# Antibody Fv variants against a HicB-like antitoxin domain protein

The target was a Parcubacteria group protein containing a HicB-like antitoxin domain, and the sequence used may cover only one domain.

Target sequence: MAIQKHTKTNVLNLTLTVQVFKEGKYFVSYNPELKVASCGKNIDEAKEKLKEAISGFLKSAKAMNTLDEIMEEAGFSYKKHQWFTPDLLVMDRLSLAF

Starting Fv sequence: VH: EVQLVQSGAEVKKPGSSVKVSCKASGGSFSKYVISWVRQAPGQGLEWMGGIITGGGTINYAQKFQGRVTITADESTSTAYMELSSLRSEDTAVYYCARNPYLDPENDYYSWGQGTLVTVSS VL: NFMLTQPHSVSESPGKTVTISCTRSSGRIRSKSLYWYQQRPGSAPTTVIYRGNKRPSGVPDRFSGSIDSSSNSASLTISGLKTEDEADYYCQSTDVRSLTLVFGGGTKLTVL

Here is the predicted structure of the unmutated complex.
């Protein structure tokens, strides 16, 4: 969720990780930090629906005074009146033999 | 100051549905959390679900998922809770509560007067 | 997902101080989402504490709220106890993942 900045820094700007997977004929979108998922008929729709789901979730969390708790549990840090994602340094796949 | 007025008491048969209204009087449109809470005779408060108006979410307690529908009509400042497939254990006073969460001086719940719903055969 | 546990009943004499506890079973108790409600017999609940320690307008300053992180509990304290304070008291918090409200079981306060 983004809230417009006004003369003092009360704007919320979030940079969020998006993963998209193909599941049969559908595309599943996922945000690992907040553990929110959505889906769509194509990649762009899946990403847009994920953005909508996250926005509604965070708006509700703010309205219920749980936003700080959910962001802290997800590993976000609060600096200069903004929430920052955990530093994502590498996105990789590991091969493991059993 | 906003007052919440709920619809009147209802007597219902098992298997039917009830729809309780909760009207806010006074004030222009604003964004609210509306919660529905019930209290069976001699029992404590039990949250049923809620709606965050102005683009938020609707959330239901797991116990009522599939039986409860919560809606709001901003044009009439009225929220609704509909509970279906009524049973005798649904006999309770049903409260609405409203939190004007964008008002930092008043971001707490105000409660309606309650609506007694009696389910009997 | 968590429970809020309150004593079933407490009693105290007029003029004295009573404290009602509210203990969270899992996860950290947080003031920003912590509320206390008073319910007199036959009446709707009213908010007496919000956001852990704030009072709505009209609630006497003899009502106060606090959080104790070490015991994972919240407390409602009523000083200068009056017979009109005889009521049921509920704490309430929010489950952050499901965005659902969780109520404590309630405490019956008797003023003797």

The site was mostly helical, running from Phe57 through Lys59, Ser60, Ala63 and Met64, across the loop residue Asn65, to a stretch bearing the acidic Asp68, Glu69, Glu72 and Glu73. Lys35 lay on a nearby strand.

Binder residues are marked HC (heavy chain) or LC (light chain), and unmarked residues belong to the target. Numbering is sequential along each chain and follows no antibody scheme. All structures and shifts in binding were computed, not measured.

## Trial 1

Changing HC Gly55 to Leu made predicted binding stronger, and the variant became the current lead. In CDR-H2, glycine had only grazed Gly56 and Lys59, whereas leucine rested against Lys59. Covering the hydrocarbon part of that lysine probably outweighed the losses elsewhere, which included a backbone hydrogen bond from HC Thr57 to Ser60 and some LC contact with Met64.

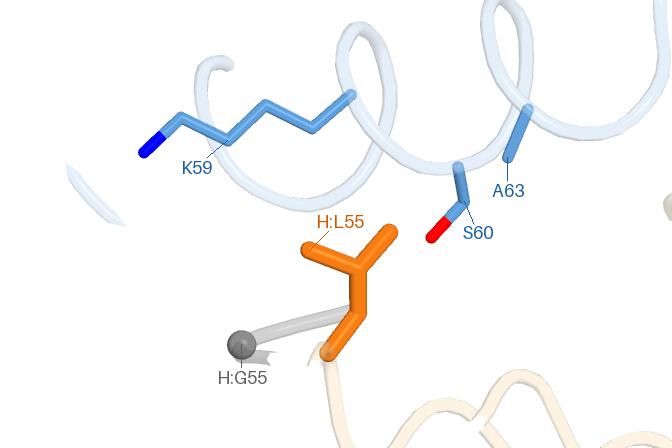
HC Gly55 to Leu beside Lys59, Ser60 and Ala63, with the old side chain gray, the new one orange and target residues blue. These views use one predicted model apiece and draw its polar contacts as dashes; the text follows the consensus of the predictions, so the two can differ.

## Trial 2

With LC Arg30 to Thr and LC Leu99 to Gln, computed binding went down. In CDR-L1, threonine traded a salt bridge with Glu72 for a hydrogen bond to Glu69. In CDR-L3, leucine had nestled among Phe57, Ser60, Ala61 and Met64; glutamine kept only Met64 and hydrogen-bonded to Thr66. A polar amide may have suited this largely nonpolar patch poorly, though the two effects were not separated.

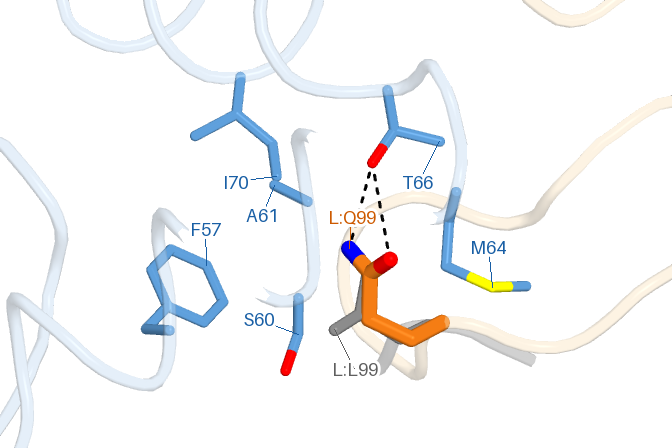
LC Leu99 to Gln among Phe57, Ser60, Ala61, Met64 and Thr66.

## Trial 3

HC Tyr101 to Gly, paired with LC Lys32 to Leu, left predicted binding far weaker. The tyrosine in CDR-H3 had covered Ala63, and the lysine in CDR-L1 had formed a salt bridge with Asp68. The variant could not be placed reliably, so removal of the ring, the charge or both was only a plausible cause.

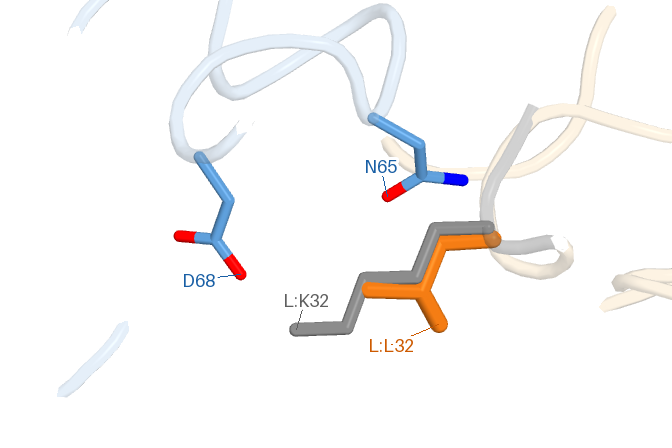
LC Lys32 to Leu near Asn65 and Asp68, with the variant laid onto the earlier design's pose.

## Trial 4

LC Leu99 to Val was expected to give a weaker binder. No dependable binding geometry emerged. Valine is hydrophobic but shorter, so it may have failed to span the surface from Phe57 to Met64 as leucine had.

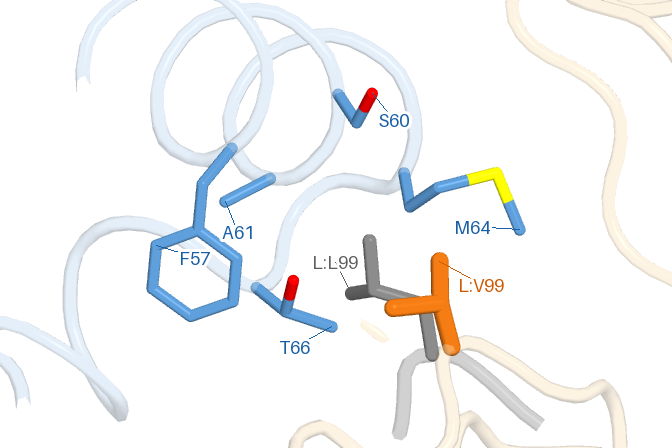
LC Leu99 to Val with Phe57, Ser60, Ala61 and Met64.

## Trial 5

The modelled interface deteriorated on changing LC Leu99 to Glu. Glutamate merely skimmed Phe57, Ser60 and Met64, where leucine had fitted closely, and HC Asp107 lost a hydrogen bond to Asn65. Other binder residues gained contact with Met64 without making up the difference. The cost of burying a charge probably kept glutamate from settling into the patch.

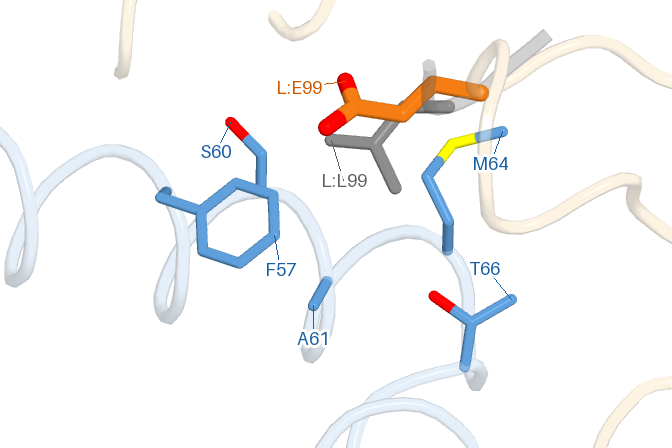
LC Leu99 to Glu with Phe57, Ser60 and Met64.

## Trial 6

Combining HC Tyr101 to Arg with LC Arg97 to Pro lowered computed binding. The tyrosine had lain against Ala63, while the original CDR-L3 arginine had hydrogen-bonded to the Leu34 backbone and touched Ile70 and the like-charged Lys35. Proline cannot donate that bond and restricts loop shape, but the variant's placement was uncertain and neither change could be singled out.

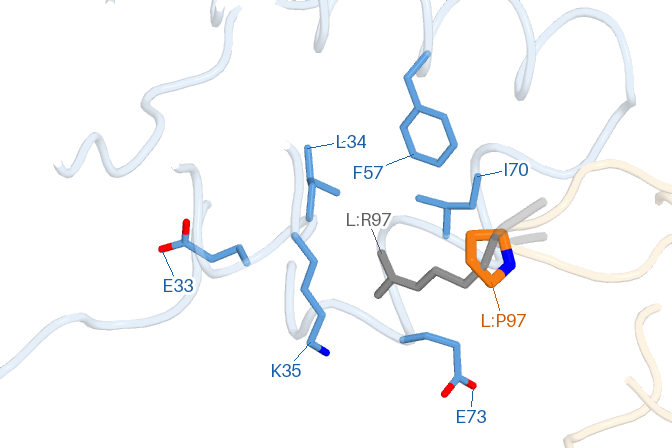
LC Arg97 to Pro near Leu34, Lys35, Ile70 and Glu73.

## Trial 7

Predicted binding was weaker after HC Thr57 to Asn. Threonine in CDR-H2 had both hydrogen-bonded to Ser60 and pressed against it. Asparagine retained only the bond, and HC Ile52 lost contact with Met64. The longer polar side chain may have disturbed the fit of the surrounding loop.

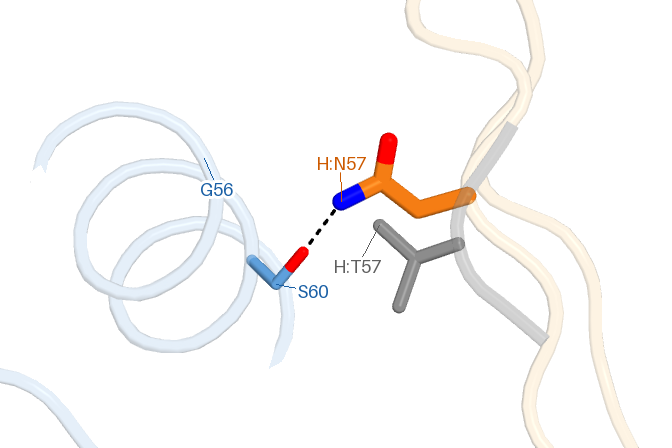
HC Thr57 to Asn beside Gly56 and Ser60.

## Trial 8

HC Leu55 to Arg sent computed binding sharply down. Leucine had leaned on Lys59, and the arginine variant gave no trustworthy arrangement to compare. Repulsion was a likely explanation, since a positive charge replaced a nonpolar group next to a lysine.

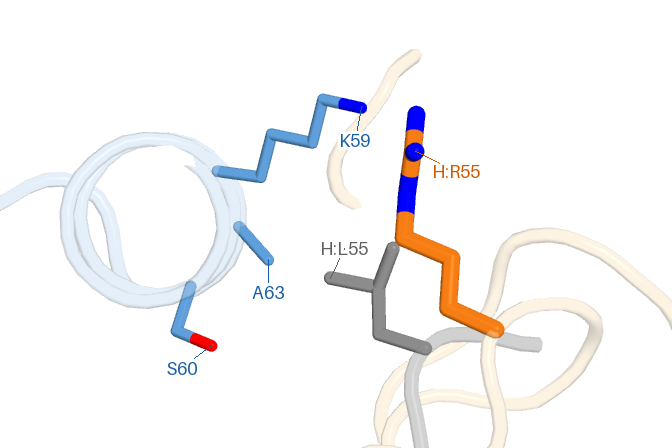
HC Leu55 to Arg beside Lys59, Ser60 and Ala63.

## Trial 9

With HC Asn99 to Lys, the modelled interface improved, and the change was carried forward. The CDR-H3 asparagine had made no lasting target contact, but lysine hydrogen-bonded to the Ala63 backbone. Its length apparently brought a donor within reach of a carbonyl near the helix end. HC Val33 and LC Thr94 also gained contact with Met64, as did LC Ser33 with Asn65.

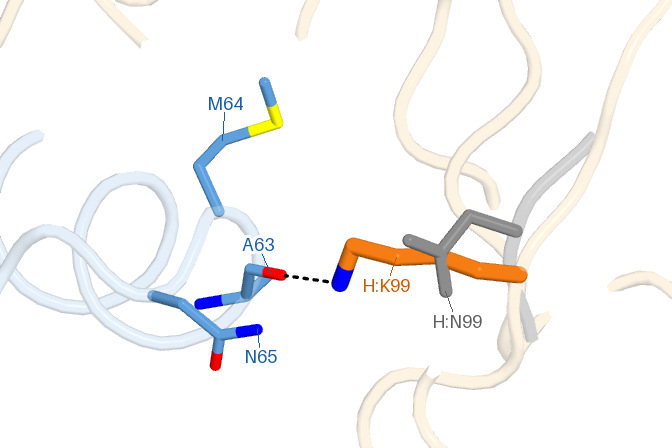
HC Asn99 to Lys with Ala63, Met64 and Asn65.

## Trial 10

HC Tyr101 to Leu weakened predicted binding relative to the current lead. Both side chains sat against Ala63, so the contacts did not explain the result. A broad, rigid ring may have covered the site or supported CDR-H3 better.

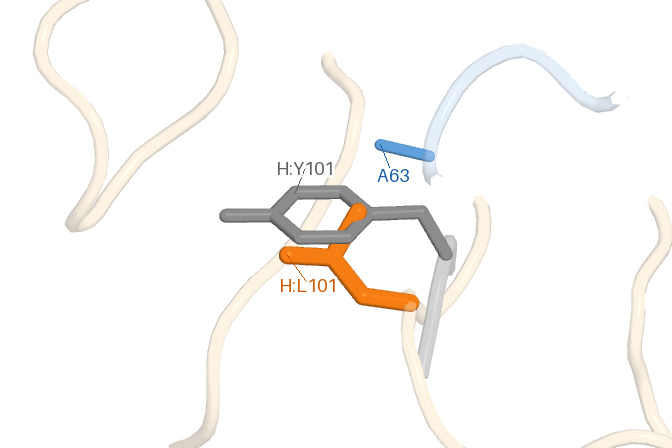
HC Tyr101 to Leu next to Ala63.

## Trial 11

Together, HC Ile52 to Thr and HC Tyr101 to Leu were expected to make a far weaker binder. The CDR-H2 isoleucine had spanned Ser60, Ala63 and Met64, with the tyrosine also meeting Ala63; the new contacts could not be established. Because the leucine change alone had cost less, the smaller, more polar threonine probably added to the loss.

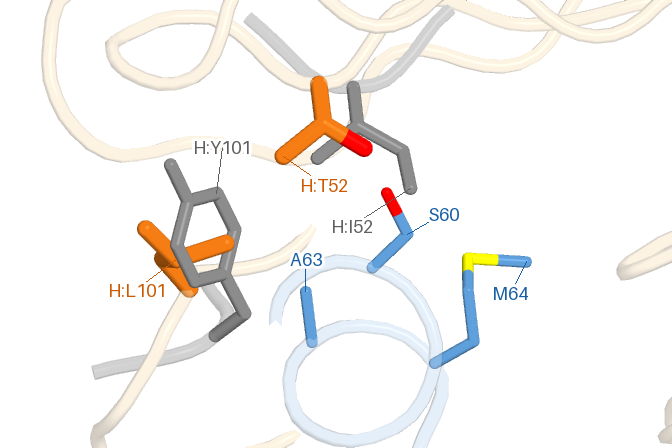
HC Ile52 to Thr and HC Tyr101 to Leu around Ser60, Ala63 and Met64.

## Trial 12

LC Arg28 to Tyr left computed binding about the same and was not kept. A CDR-L1 salt bridge with Glu72 gave way to a glancing contact with Glu69. The bridge may have been dispensable because LC Arg30 also paired with Glu72.

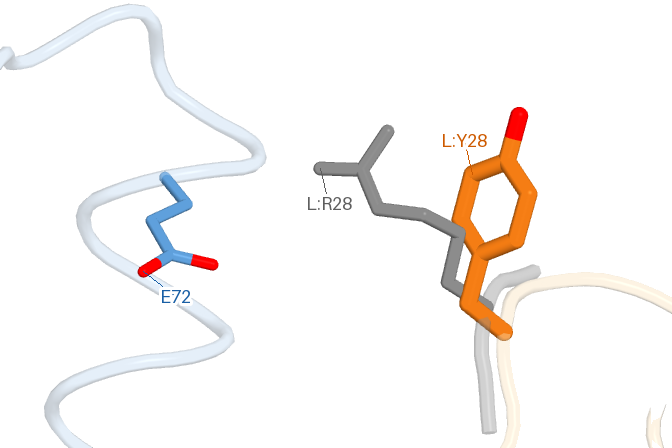
LC Arg28 to Tyr near Glu72.

## Trial 13

After LC Arg30 to Leu, predicted binding was essentially unchanged, and the current lead stood. Leucine preserved the contact with Glu69 but not the salt bridge to Glu72, and LC Arg24 lost its bridge to Glu69. These charge pairs seemed to add little, as is common where water competes for them.

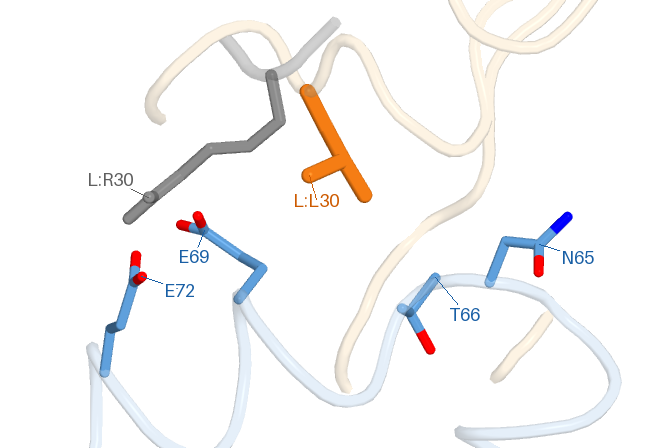
LC Arg30 to Leu with Asn65, Thr66, Glu69 and Glu72.

## Trial 14

HC Ile52 to Phe plus LC Lys32 to Tyr made the modelled interface deteriorate greatly. How the variant would sit remained unresolved. Phenylalanine may have crowded the surface around Ser60, Ala63 and Met64 that isoleucine had fitted, and tyrosine could not replace lysine's salt bridge to Asp68. Either or both could have been responsible.

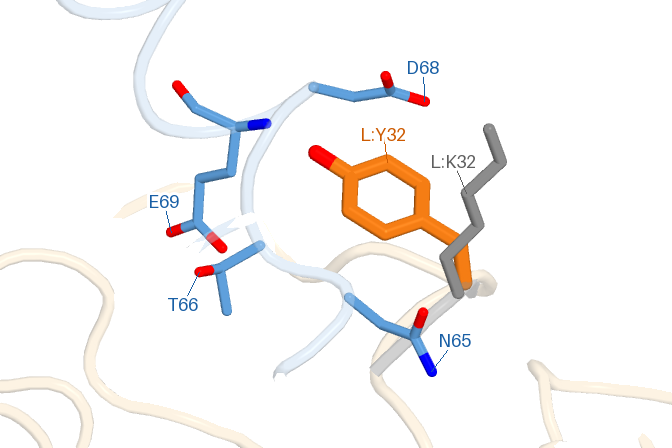
LC Lys32 to Tyr near Asn65, Asp68 and Glu69, with the variant superimposed on the earlier design's pose.

## Trial 15

Changing HC Leu55 to Trp and LC Arg97 to Tyr brought computed binding down. Tryptophan reached Ala63 as well as Lys59, although HC Thr57 fitted less closely against Ser60. Tyrosine stayed against Ile70, but gave up arginine's bond to the Leu34 backbone and replaced the Glu73 salt bridge with a hydrogen bond. These losses may have outweighed the wider tryptophan contact; neither change was tried alone.

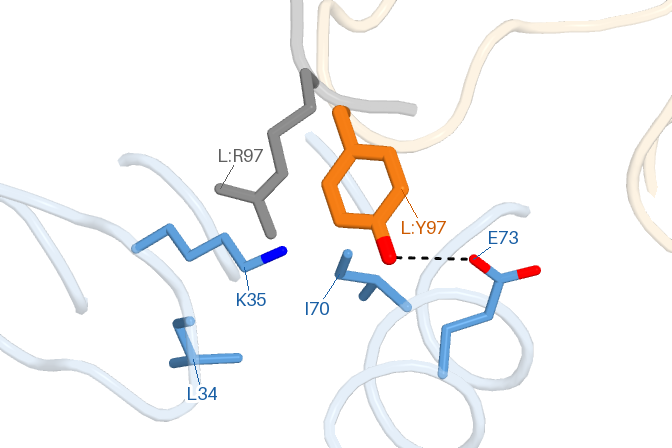
LC Arg97 to Tyr among Leu34, Lys35, Ile70 and Glu73.

## Trial 16

LC Val96 to Ala with LC Leu101 to Trp gave stronger predicted binding, and both CDR-L3 changes entered the current lead. Alanine met Thr66, Glu69 and Ile70 just as valine had, and tryptophan, like leucine, only brushed Met64. LC Arg97 lost its contact with Ile70. The contacts did not account for the gain, and neither change could be credited separately.

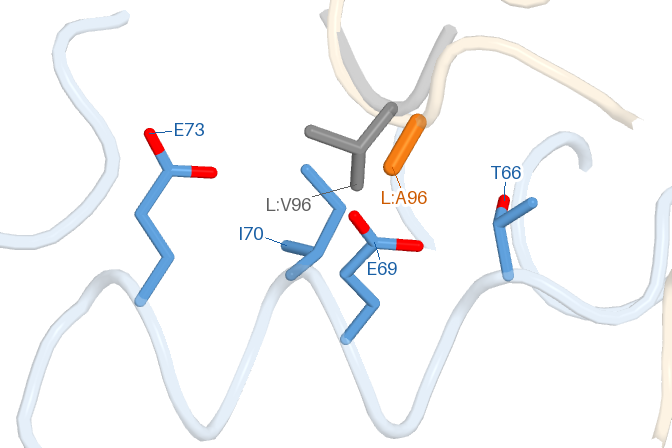
LC Val96 to Ala with Thr66, Glu69, Ile70 and Glu73.

## Trial 17

HC Thr57 to Ala held computed binding roughly level and was not adopted. Alanine lost the hydrogen bond to Ser60 and scarcely reached that residue. The bond therefore seemed unnecessary here, suggesting that asparagine's earlier penalty came from its size or shape.

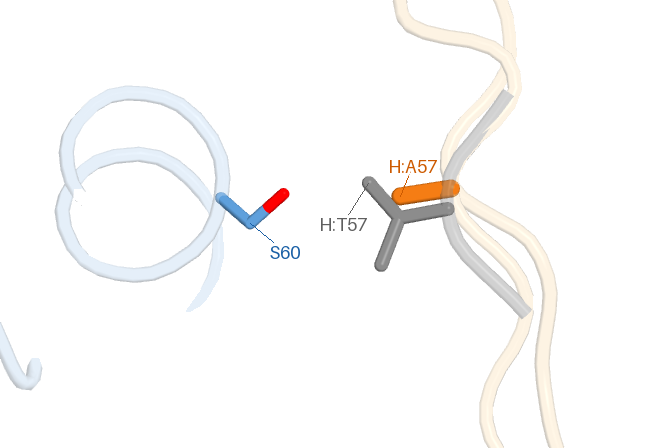
HC Thr57 to Ala beside Ser60.

## The final design and what the target favored

The best design came from trial 16 and carried HC Gly55 to Leu, HC Asn99 to Lys, LC Val96 to Ala and LC Leu101 to Trp. It was expected to be a far stronger binder than the start, with moderate confidence in its modelled interface.

Final Fv sequence: VH: EVQLVQSGAEVKKPGSSVKVSCKASGGSFSKYVISWVRQAPGQGLEWMGGIITGLGTINYAQKFQGRVTITADESTSTAYMELSSLRSEDTAVYYCARKPYLDPENDYYSWGQGTLVTVSS VL: NFMLTQPHSVSESPGKTVTISCTRSSGRIRSKSLYWYQQRPGSAPTTVIYRGNKRPSGVPDRFSGSIDSSSNSASLTISGLKTEDEADYYCQSTDARSLTWVFGGGTKLTVL

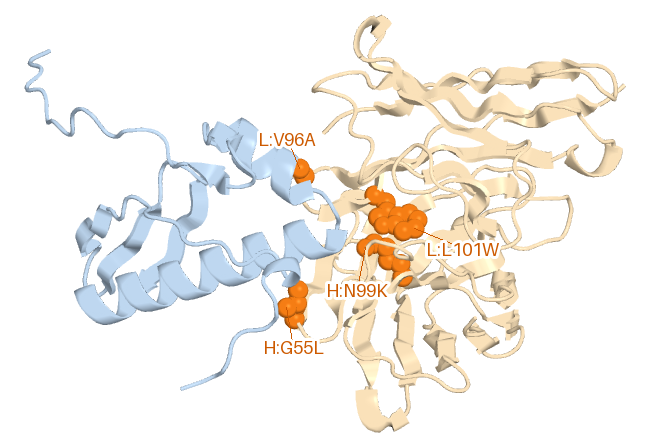
The whole final complex, with the target pale blue, the binder pale orange and side chains that differ from the start as orange spheres.

The predictions favored well-fitted nonpolar side chains along the helix from Phe57 to Met64: LC Leu99 against Phe57 and Met64, HC Leu55 on Lys59, and the ring of HC Tyr101 over Ala63. HC Ile52 appeared to belong with them, though it was changed only in pairs. They also favored a long hydrogen-bond donor, HC Lys99, reaching the Ala63 backbone, and LC Ala96 and LC Trp101 as a combination.

On the acidic side, paired changes tentatively supported keeping LC Lys32 opposite Asp68 and retaining LC Arg97, while LC Arg28 and LC Arg30 each tolerated an uncharged replacement. The predictions argued against a shorter, polar or charged substitute for LC Leu99, a positive charge at HC position 55 beside Lys59, and asparagine at HC position 57, where a small side chain sufficed.